# Designing a minibinder for a mycobacterial hydrolase

The target is an alpha/beta hydrolase family protein from Mycobacterium.

Target sequence: MLLDPAVGLDGSRVREVVDGMVAFPDYAHPAAARAEKATGAWADVDPAVLDAELAEHLIALPSGRYSWRMSLPAMVCYWSELAREIVLPPAGTPTTLVRAGRADPRYVSDELVAALRQRLGVDLVLHEFDCGHMVPQAKPAEVAALIRQHLATPSPWHR

Starting binder sequence: RRVVVDHGDGLYVIEIDDDDDDDEEEVIEELQSAMSDFLSKDDFEELIKIIASLLKKVVDKNSFSLIRFVNIGGTPIRISVDKKGHVVIRIN

Here is the predicted structure of the unmutated complex.
């Protein structure tokens, strides 16, 4: 199952994101980080879920400032991978794809969907949710329903 | 009404306190005063135009939020807006 996967992104978009991370790597206090995230990519997520994200992933530094647990070099590497050439699943791979219908920028392009349909045909099941990029956090009940549906279908490899 | 909240370290949040109150001029003056150490008057006016454009775009695109990173007069600035009109500015 693929939940709004970010692949084949435009290199100038990735550079803009990375430049912002380099310029602003940390926060004076947790409320600052929360305010930015709540207005950004997590704007359509339940506040309780956002609070849990901060509690798990925002850490205090020796300086007394706060940063995300993932280091800046790791974040740069992660974002750089998103601009690489798209690699599709092998033909015959059962694939459920959920696209975030209100994400900006759109991570799952129409070009990517077309390539997946050409490779996978009937093995592709596409859903579009009315949410931002944080699909499981914004639409937890809908994602859980898809997972339950998938688990009810026997794997051909484990019969 | 809208309020400028200074979180320190160049992070400012514009909060909508009381719906569609039209205190825009007071908010802009408060923000300009807060940012006078970072931006010239001309660069601040460019920032305000970018924010207004993003606020319109988030509604026009029917998105929940937009984020931009820009460089204005050599000053790096990260801006996020949501469709409720909340604005977060990171500068410095």
């Amino acid at each position: 199952m693929l939940l709004d996967p970010a692949v084949g992104l435009d290199g100038s978009r990735v550079r803009e994101v990375v430049d912002g991370m380099v310029a602003f790597p940390d926060y004076a206090h947790p409320a600052a980080a929360r305010a930015e995230k709540a207005t950004g990519a997590w704007a359509d997520v339940d506040p309780a879920v956002l609070d849990a994200e901060l509690a798990e992933h925002l850490i205090a530094l020796p300086s007394g400032r706060y940063s995300w647990r993932m280091s800046l070099p790791a974040m740069v590497c992660y974002w750089s991978e998103l601009a690489r050439e798209i690699v599709l699943p092998p033909a015959g791979t059962p694939t459920t794809l959920v696209r975030a219908g209100r994400a900006d920028p759109r991570y799952v392009s129409d070009e990517l969907v077309a390539a997946l349909r050409q490779r996978l045909g009937v093995d592709l099941v596409l859903h579009e949710f009315d949410c931002g990029h944080m699909v499981p956090q914004a639409k937890p009940a809908e994602v859980a329903a898809l997972i339950r549906q998938h688990l009810a279908t026997p794997s051909p490899w484990h019969r | 009404r809208r309020v400028v909240v200074d979180h320190g370290d160049g992070l400012y949040v514009i909060e909508i306190d009381d719906d569609d109150d039209d205190d825009e001029e007071e908010v802009i003056e408060e923000l300009q005063s807060a940012m006078s150490d970072f931006l010239s008057k001309d660069d601040f006016e460019e920032l305000i135009k970018i924010i207004a454009s993003l606020l319109k775009k988030v509604v026009d695109k029917n998105s929940f939020s937009l984020i931009r990173f820009v460089n204005i007069g050599g000053t790096p600035i990260r801006i996020s807006v949501d469709k409720k009109g909340h604005v977060v500015i990171r500068i410095n």

Every structure and binding outcome described here is a computed prediction, not a measurement.

## Step 1: histidine 7 to leucine

Q: How does this swap in the binder's first strand compare with the baseline, the best design so far?

A: The predicted effect is negative, so the starting design stays. His7 rests against the target's His29 and makes a backbone hydrogen bond to it. Leu7 holds no lasting contact, and salt bridges to the target's Arg65 and Glu16 also disappear.

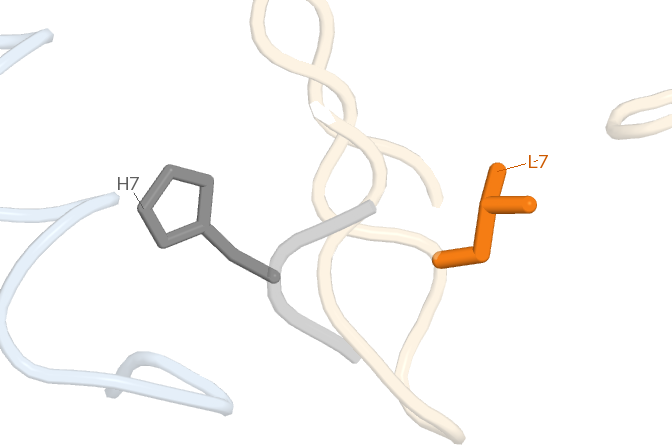
Histidine 7 to leucine, with the old side chain (gray) overlaid on the new (orange) and no target residue (blue in these close-ups) near enough to draw. Only one of the repeated predictions is pictured each time, with dashes for its possible hydrogen bonds; the description keeps to bonds found in a majority of the models.

## Step 2: leucine 11 to tryptophan, lysine 83 to glutamate

Q: What comes of a larger ring in strand 2 and a reversed loop charge?

A: Together they have a negative predicted effect. Leu11 touches the target's Ala32, while Trp11 also reaches His29 and Ala31. Glu83 turns a like-charge encounter with the target's Arg102 into a salt bridge, but the binder's Asn62 loses its hydrogen bond to that arginine. The apparent gains do not explain the result.

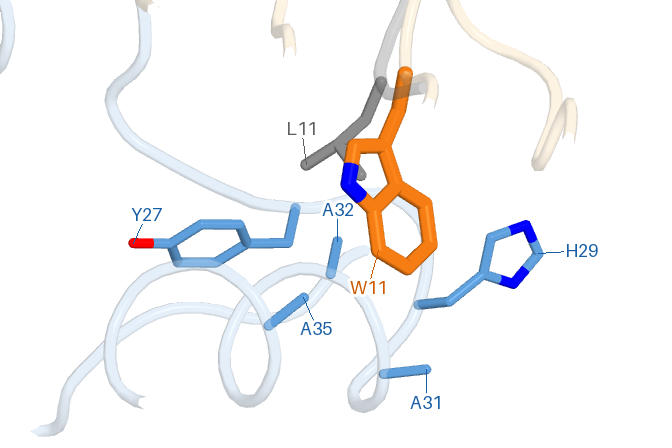
Leucine 11 to tryptophan, with the target's His29, Ala31 and Ala32.

## Step 3: serine 65 to proline, phenylalanine 69 to tryptophan

Q: How does the binder's third strand take these swaps?

A: The predicted effect is negative. Ser65 hydrogen-bonds to the backbone of the target's Gly40, whereas proline, which cannot donate such a bond, lies against Thr39 and Ala43. Trp69 keeps Phe69's contacts with the target's Asp19, Gly20 and Phe24 but loses Ala23 and Glu16, backbone hydrogen bond included. Either swap could be responsible.

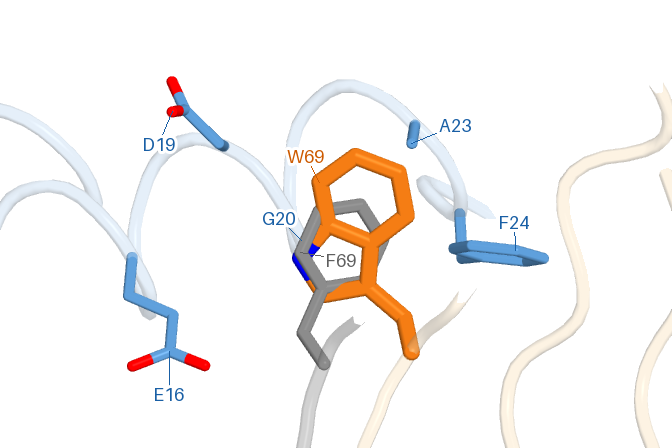
Phenylalanine 69 to tryptophan, with the target's Glu16, Asp19, Gly20, Ala23 and Phe24.

## Step 4: arginine 78 to glutamine, aspartate 82 to alanine

Q: What happens when strand 4 gives up these charges?

A: A strongly negative effect is predicted, and the binder cannot be placed reliably. In the baseline, Arg78 forms a salt bridge with the target's Glu36, lies on Phe24 and hydrogen-bonds to the Gly20 backbone, while Asp82 touches Thr39. Losing the salt bridge is a plausible cause, though untested alone.

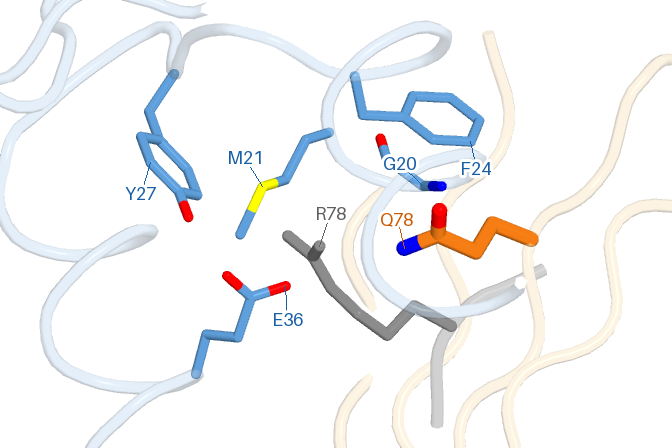
Arginine 78 to glutamine, with the target's Gly20, Phe24 and Glu36.

## Step 5: aspartate 19 to asparagine

Q: Does neutralizing this binder loop residue matter?

A: The predicted effect is neutral, and the baseline stays. Neither side chain makes lasting contact with the target, which probably explains the indifference.

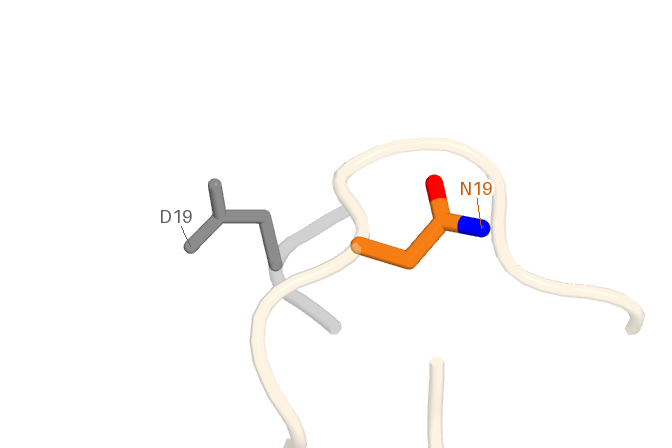
The binder's aspartate 19 to asparagine, with no target residue within drawing range.

## Step 6: leucine 11 to methionine

Q: How does an unbranched side chain fare here in strand 2?

A: Its predicted effect is positive, and Met11 enters the baseline. It keeps leucine's contact with the target's Ala32 and extends to Glu36 on the same helix. The binder's Arg90 and Asn92 also gain contacts with the target's Tyr27 and Phe24, respectively. A flexible hydrophobic chain may follow this surface better than branched leucine or rigid tryptophan.

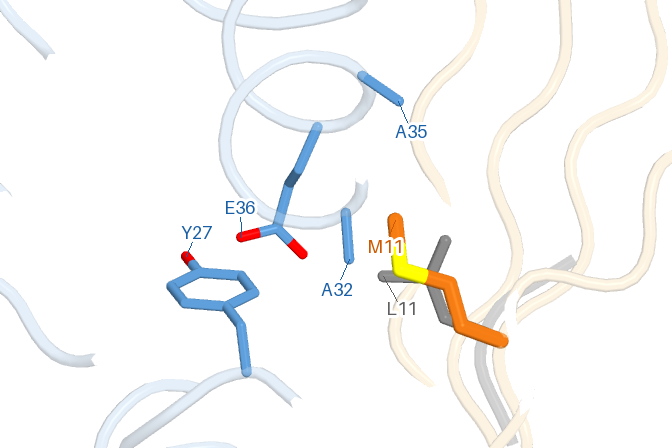
Leucine 11 to methionine, with the target's Tyr27, Ala32 and Glu36.

## Step 7: arginine 78 to tyrosine, histidine 86 to serine

Q: What do these swaps in strands 4 and 5 do?

A: The pair has a large negative predicted effect. Tyr78 still lies against the target's Phe24 and Glu36, but a neutral hydrogen bond replaces the salt bridge. Position 86 only grazes the target's Thr39 either way. Links to the target's Asp104 and Arg102 also break. The missing charge may matter, but the swaps cannot be separated.

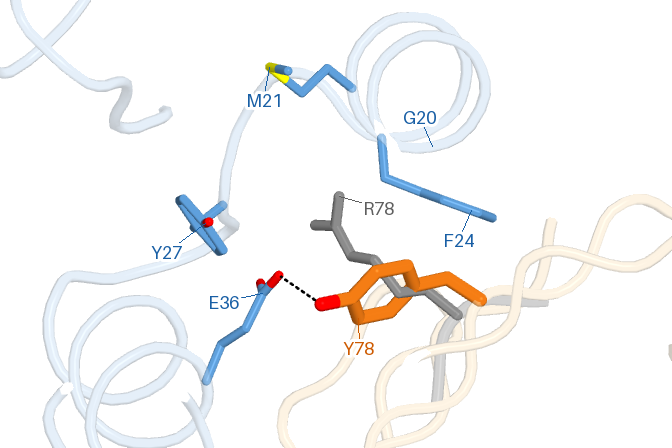
Arginine 78 to tyrosine, with the target's Phe24 and Glu36.

## Step 8: serine 80 to glycine, aspartate 82 to glutamate

Q: What if one side chain in strand 4 is removed and another lengthened?

A: The predicted effect is strongly negative. Ser80 sits against the target's Thr39, which Gly80 hardly reaches, while Glu82 turns a marginal contact with Thr39 into a firmer one. Glycine may loosen the strand, but these small contact changes do not account for so large a drop.

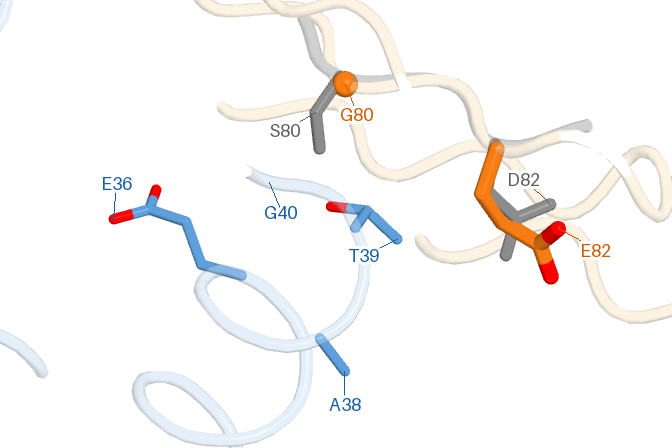
Serine 80 to glycine and aspartate 82 to glutamate, with the target's Ala38, Thr39 and Gly40.

## Step 9: phenylalanine 64 to tryptophan, arginine 90 to histidine

Q: How do these swaps in a binder loop and strand 5 turn out?

A: A large negative effect is predicted, with no dependable model of the complex. In the baseline, Phe64 nestles against the target's Asp44, Arg102 and Cys131. Arg90 lies on the target's Phe24 and Tyr27 and hydrogen-bonds to the Asp26 backbone. Tryptophan may be too bulky, or histidine too short.

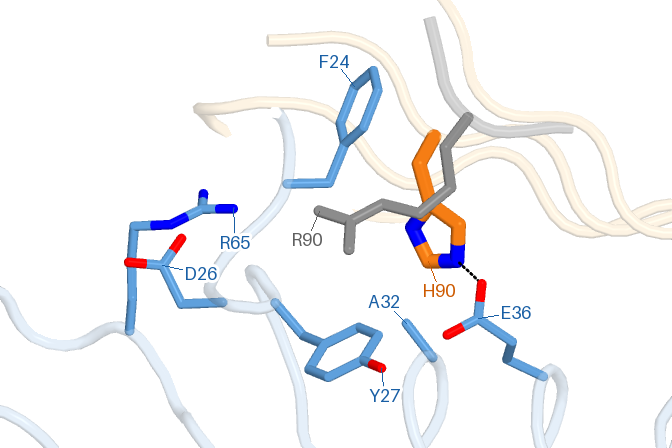
Arginine 90 to histidine, with the target's Phe24, Asp26 and Tyr27.

## Step 10: arginine 68 to asparagine, phenylalanine 69 to asparagine

Q: What do small polar side chains do here in strand 3?

A: Their predicted effect is negative. Position 68 loses its salt bridge with the target's Glu16. Asn69 keeps the backbone hydrogen bond to Glu16 but leaves the patch formed by the target's Asp19, Gly20, Ala23 and Phe24. Asparagine is probably too small and polar to stand in for the ring, though the lost charge may contribute.

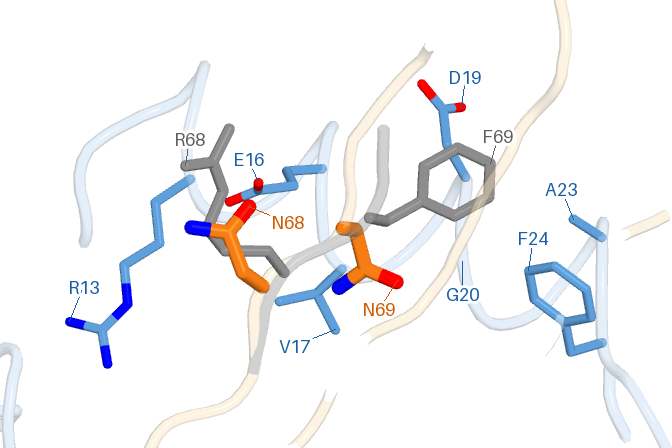
Arginine 68 and phenylalanine 69 each to asparagine, with the target's Glu16, Gly20 and Phe24.

## Step 11: histidine 86 to glutamine

Q: What does this swap in strand 5 do alone?

A: The predicted effect is strongly negative. Both residues merely brush the target's Thr39, so local contacts offer no explanation. Farther away, the binder's His7 loses its hold on the target's His29 and Ala31, suggesting an indirect shift. Position 86 could therefore also have contributed in step 7.

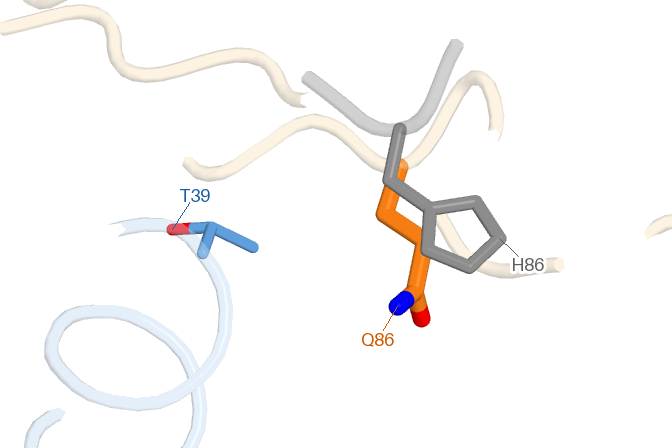
Histidine 86 to glutamine, with the target's Thr39.

## Step 12: histidine 7 to tyrosine, serine 65 to glutamine

Q: How do larger polar residues fare in strands 1 and 3?

A: In combination, the predicted effect is negative. Tyr7 keeps histidine's contacts and adds the target's Ala32 and Ala35. Gln65 hydrogen-bonds to the target's backbone at Thr39 instead of Gly40. The binder's Ile67 and Ser80 lose contact with Gly40 and Thr39, respectively, so the longer glutamine may hold the sheet away.

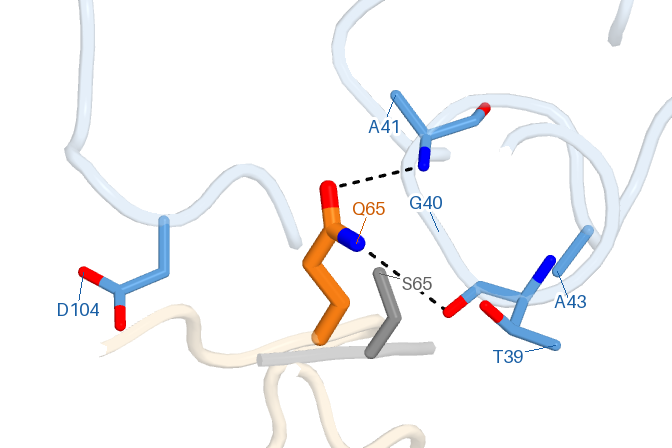
Serine 65 to glutamine, with the target's Thr39 and Gly40.

## Step 13: valine 88 to threonine

Q: What happens when a hydroxyl replaces a methyl group in strand 5?

A: The swap has a negative predicted effect. Val88 packs against the target's Thr39, whereas Thr88 hydrogen-bonds to it, and the binder's Ser80 also trades packing for a hydrogen bond there. His7 of the binder loses packing as well. Nonpolar contact seems to suit this spot better than added hydrogen bonds.

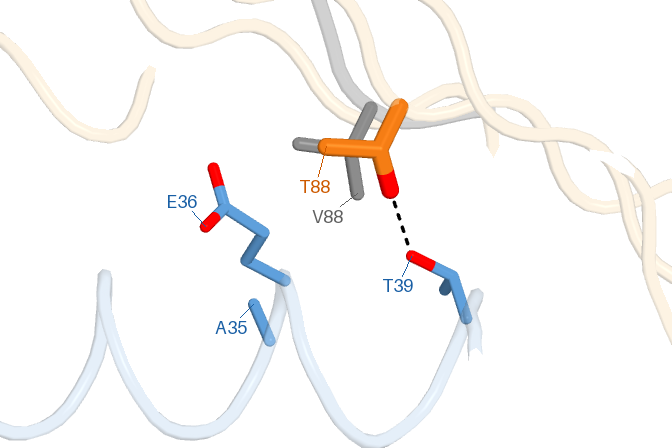
Valine 88 to threonine, with the target's Ala35, Glu36 and Thr39.

## Step 14: serine 80 to methionine, arginine 90 to leucine

Q: What comes of making strands 4 and 5 more hydrophobic?

A: The effect is predicted to be strongly negative. Met80 adds the target's Glu36 to its Thr39 contact. Leu90 still touches the target's Phe24 and Tyr27 and ends the like-charge encounter with Arg65, but cannot hydrogen-bond to the Asp26 backbone. The binder's His7 loses its contacts too. Crowding at 80 or the missing bond could be responsible.

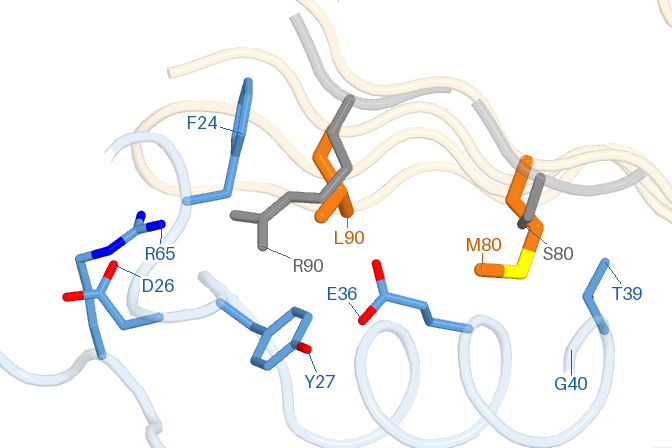
Serine 80 to methionine and arginine 90 to leucine, with the target's Phe24, Asp26, Tyr27 and Thr39.

## Step 15: serine 65 to glutamate

Q: How does an acidic side chain fare at this strand 3 position?

A: Here the predicted effect is negative. Glu65 still touches the target's Gly40 but loses serine's hydrogen bond to its backbone. The binder's Ile67 and Ser80 lose the same contacts as in step 12, supporting the idea that this site suits a short hydrogen-bonding residue.

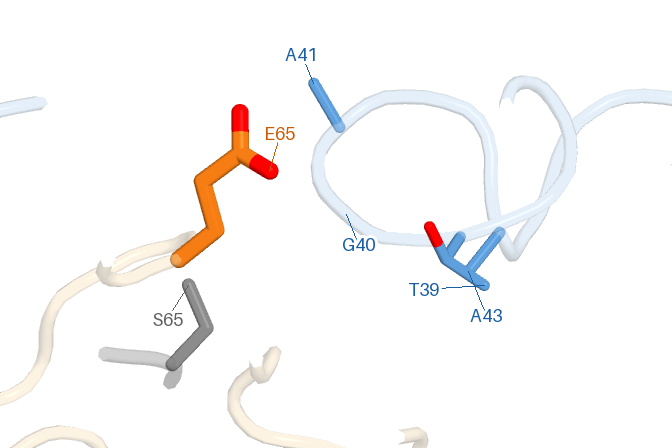
Serine 65 to glutamate, with the target's Thr39, Gly40 and Ala41.

## Step 16: serine 65 to glutamine, valine 88 to alanine

Q: What if strand 3 gains bulk while strand 5 loses some?

A: The predicted effect is negative and large, leaving the binder's placement uncertain. In the baseline, Ser65 and Val88 meet the neighboring target residues Gly40 and Thr39. Disturbing both may remove too much support from one small patch.

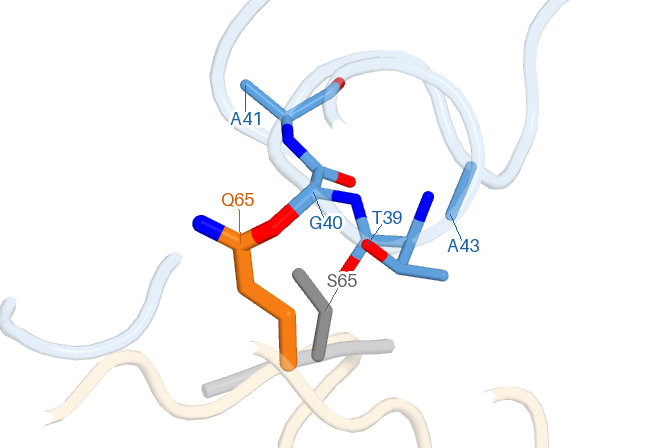
Serine 65 to glutamine, with the target's Thr39, Gly40 and Ala43.

## Step 17: serine 63 to leucine, arginine 78 to lysine

Q: What do these swaps in a binder loop and strand 4 do?

A: A positive effect is predicted, and both join the baseline. Ser63 scarcely meets the target's Arg102 and Asp104, while Leu63 packs against both and against Ala103. Lys78 keeps the contact with the target's Phe24 and the salt bridge to Glu36. The binder's Lys57 also gains a salt bridge with Asp104. Fuller loop packing with the charge preserved may explain the gain, though neither swap is tested alone.

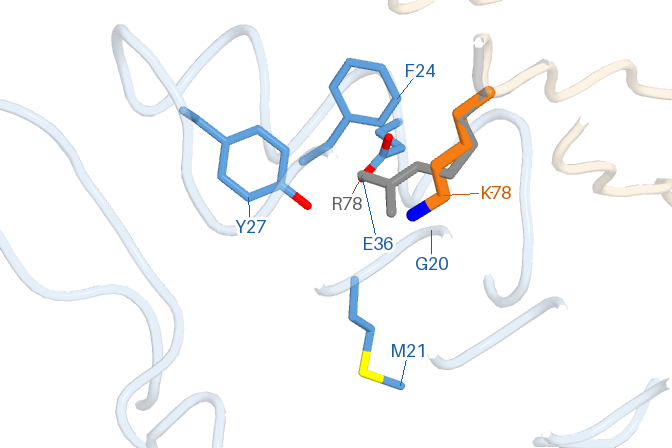
Arginine 78 to lysine, with the target's Phe24 and Glu36.

## The final design

The best design carries leucine 11 to methionine, serine 63 to leucine and arginine 78 to lysine. Its predicted binding is far better than the starting design's, and its interface is modelled with confidence.

Final binder sequence: RRVVVDHGDGMYVIEIDDDDDDDEEEVIEELQSAMSDFLSKDDFEELIKIIASLLKKVVDKNLFSLIRFVNIGGTPIKISVDKKGHVVIRIN

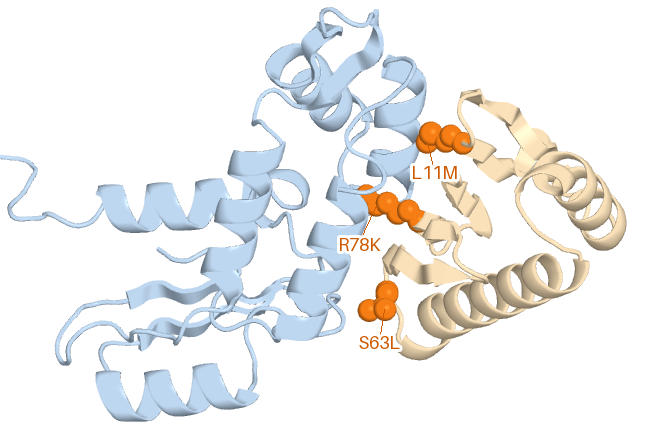
The final complex, with the target pale blue, the binder pale orange and the changed side chains as orange spheres.

## What this target wants from a binder

Along the target's helix from Ala32 to Thr39, the predictions favor flexible, hydrophobic Met11, nonpolar Val88 and a positive charge at binder position 78 opposite Glu36. Small Ser65 suits the target's Gly40 backbone, and His7 holds its His29. The binder's His86 is worth keeping despite little direct contact.

With less certainty, since these positions change only in pairs, the predictions favor Phe69 over the target's Gly20 and Phe24, Arg90 reaching its Asp26 backbone, Ser80 beside its Thr39, and hydrophobic Leu63 and Phe64 around its Arg102. The binder's Lys57 and Lys61, never swapped, complement the target's Asp104.

The predictions argue against leucine at binder position 7, long side chains at 65, glutamine at 86, a polar residue at 88 and, more tentatively, a neutral one at 78. A new hydrogen bond or salt bridge does not by itself signal better predicted binding, especially when contacts elsewhere slip.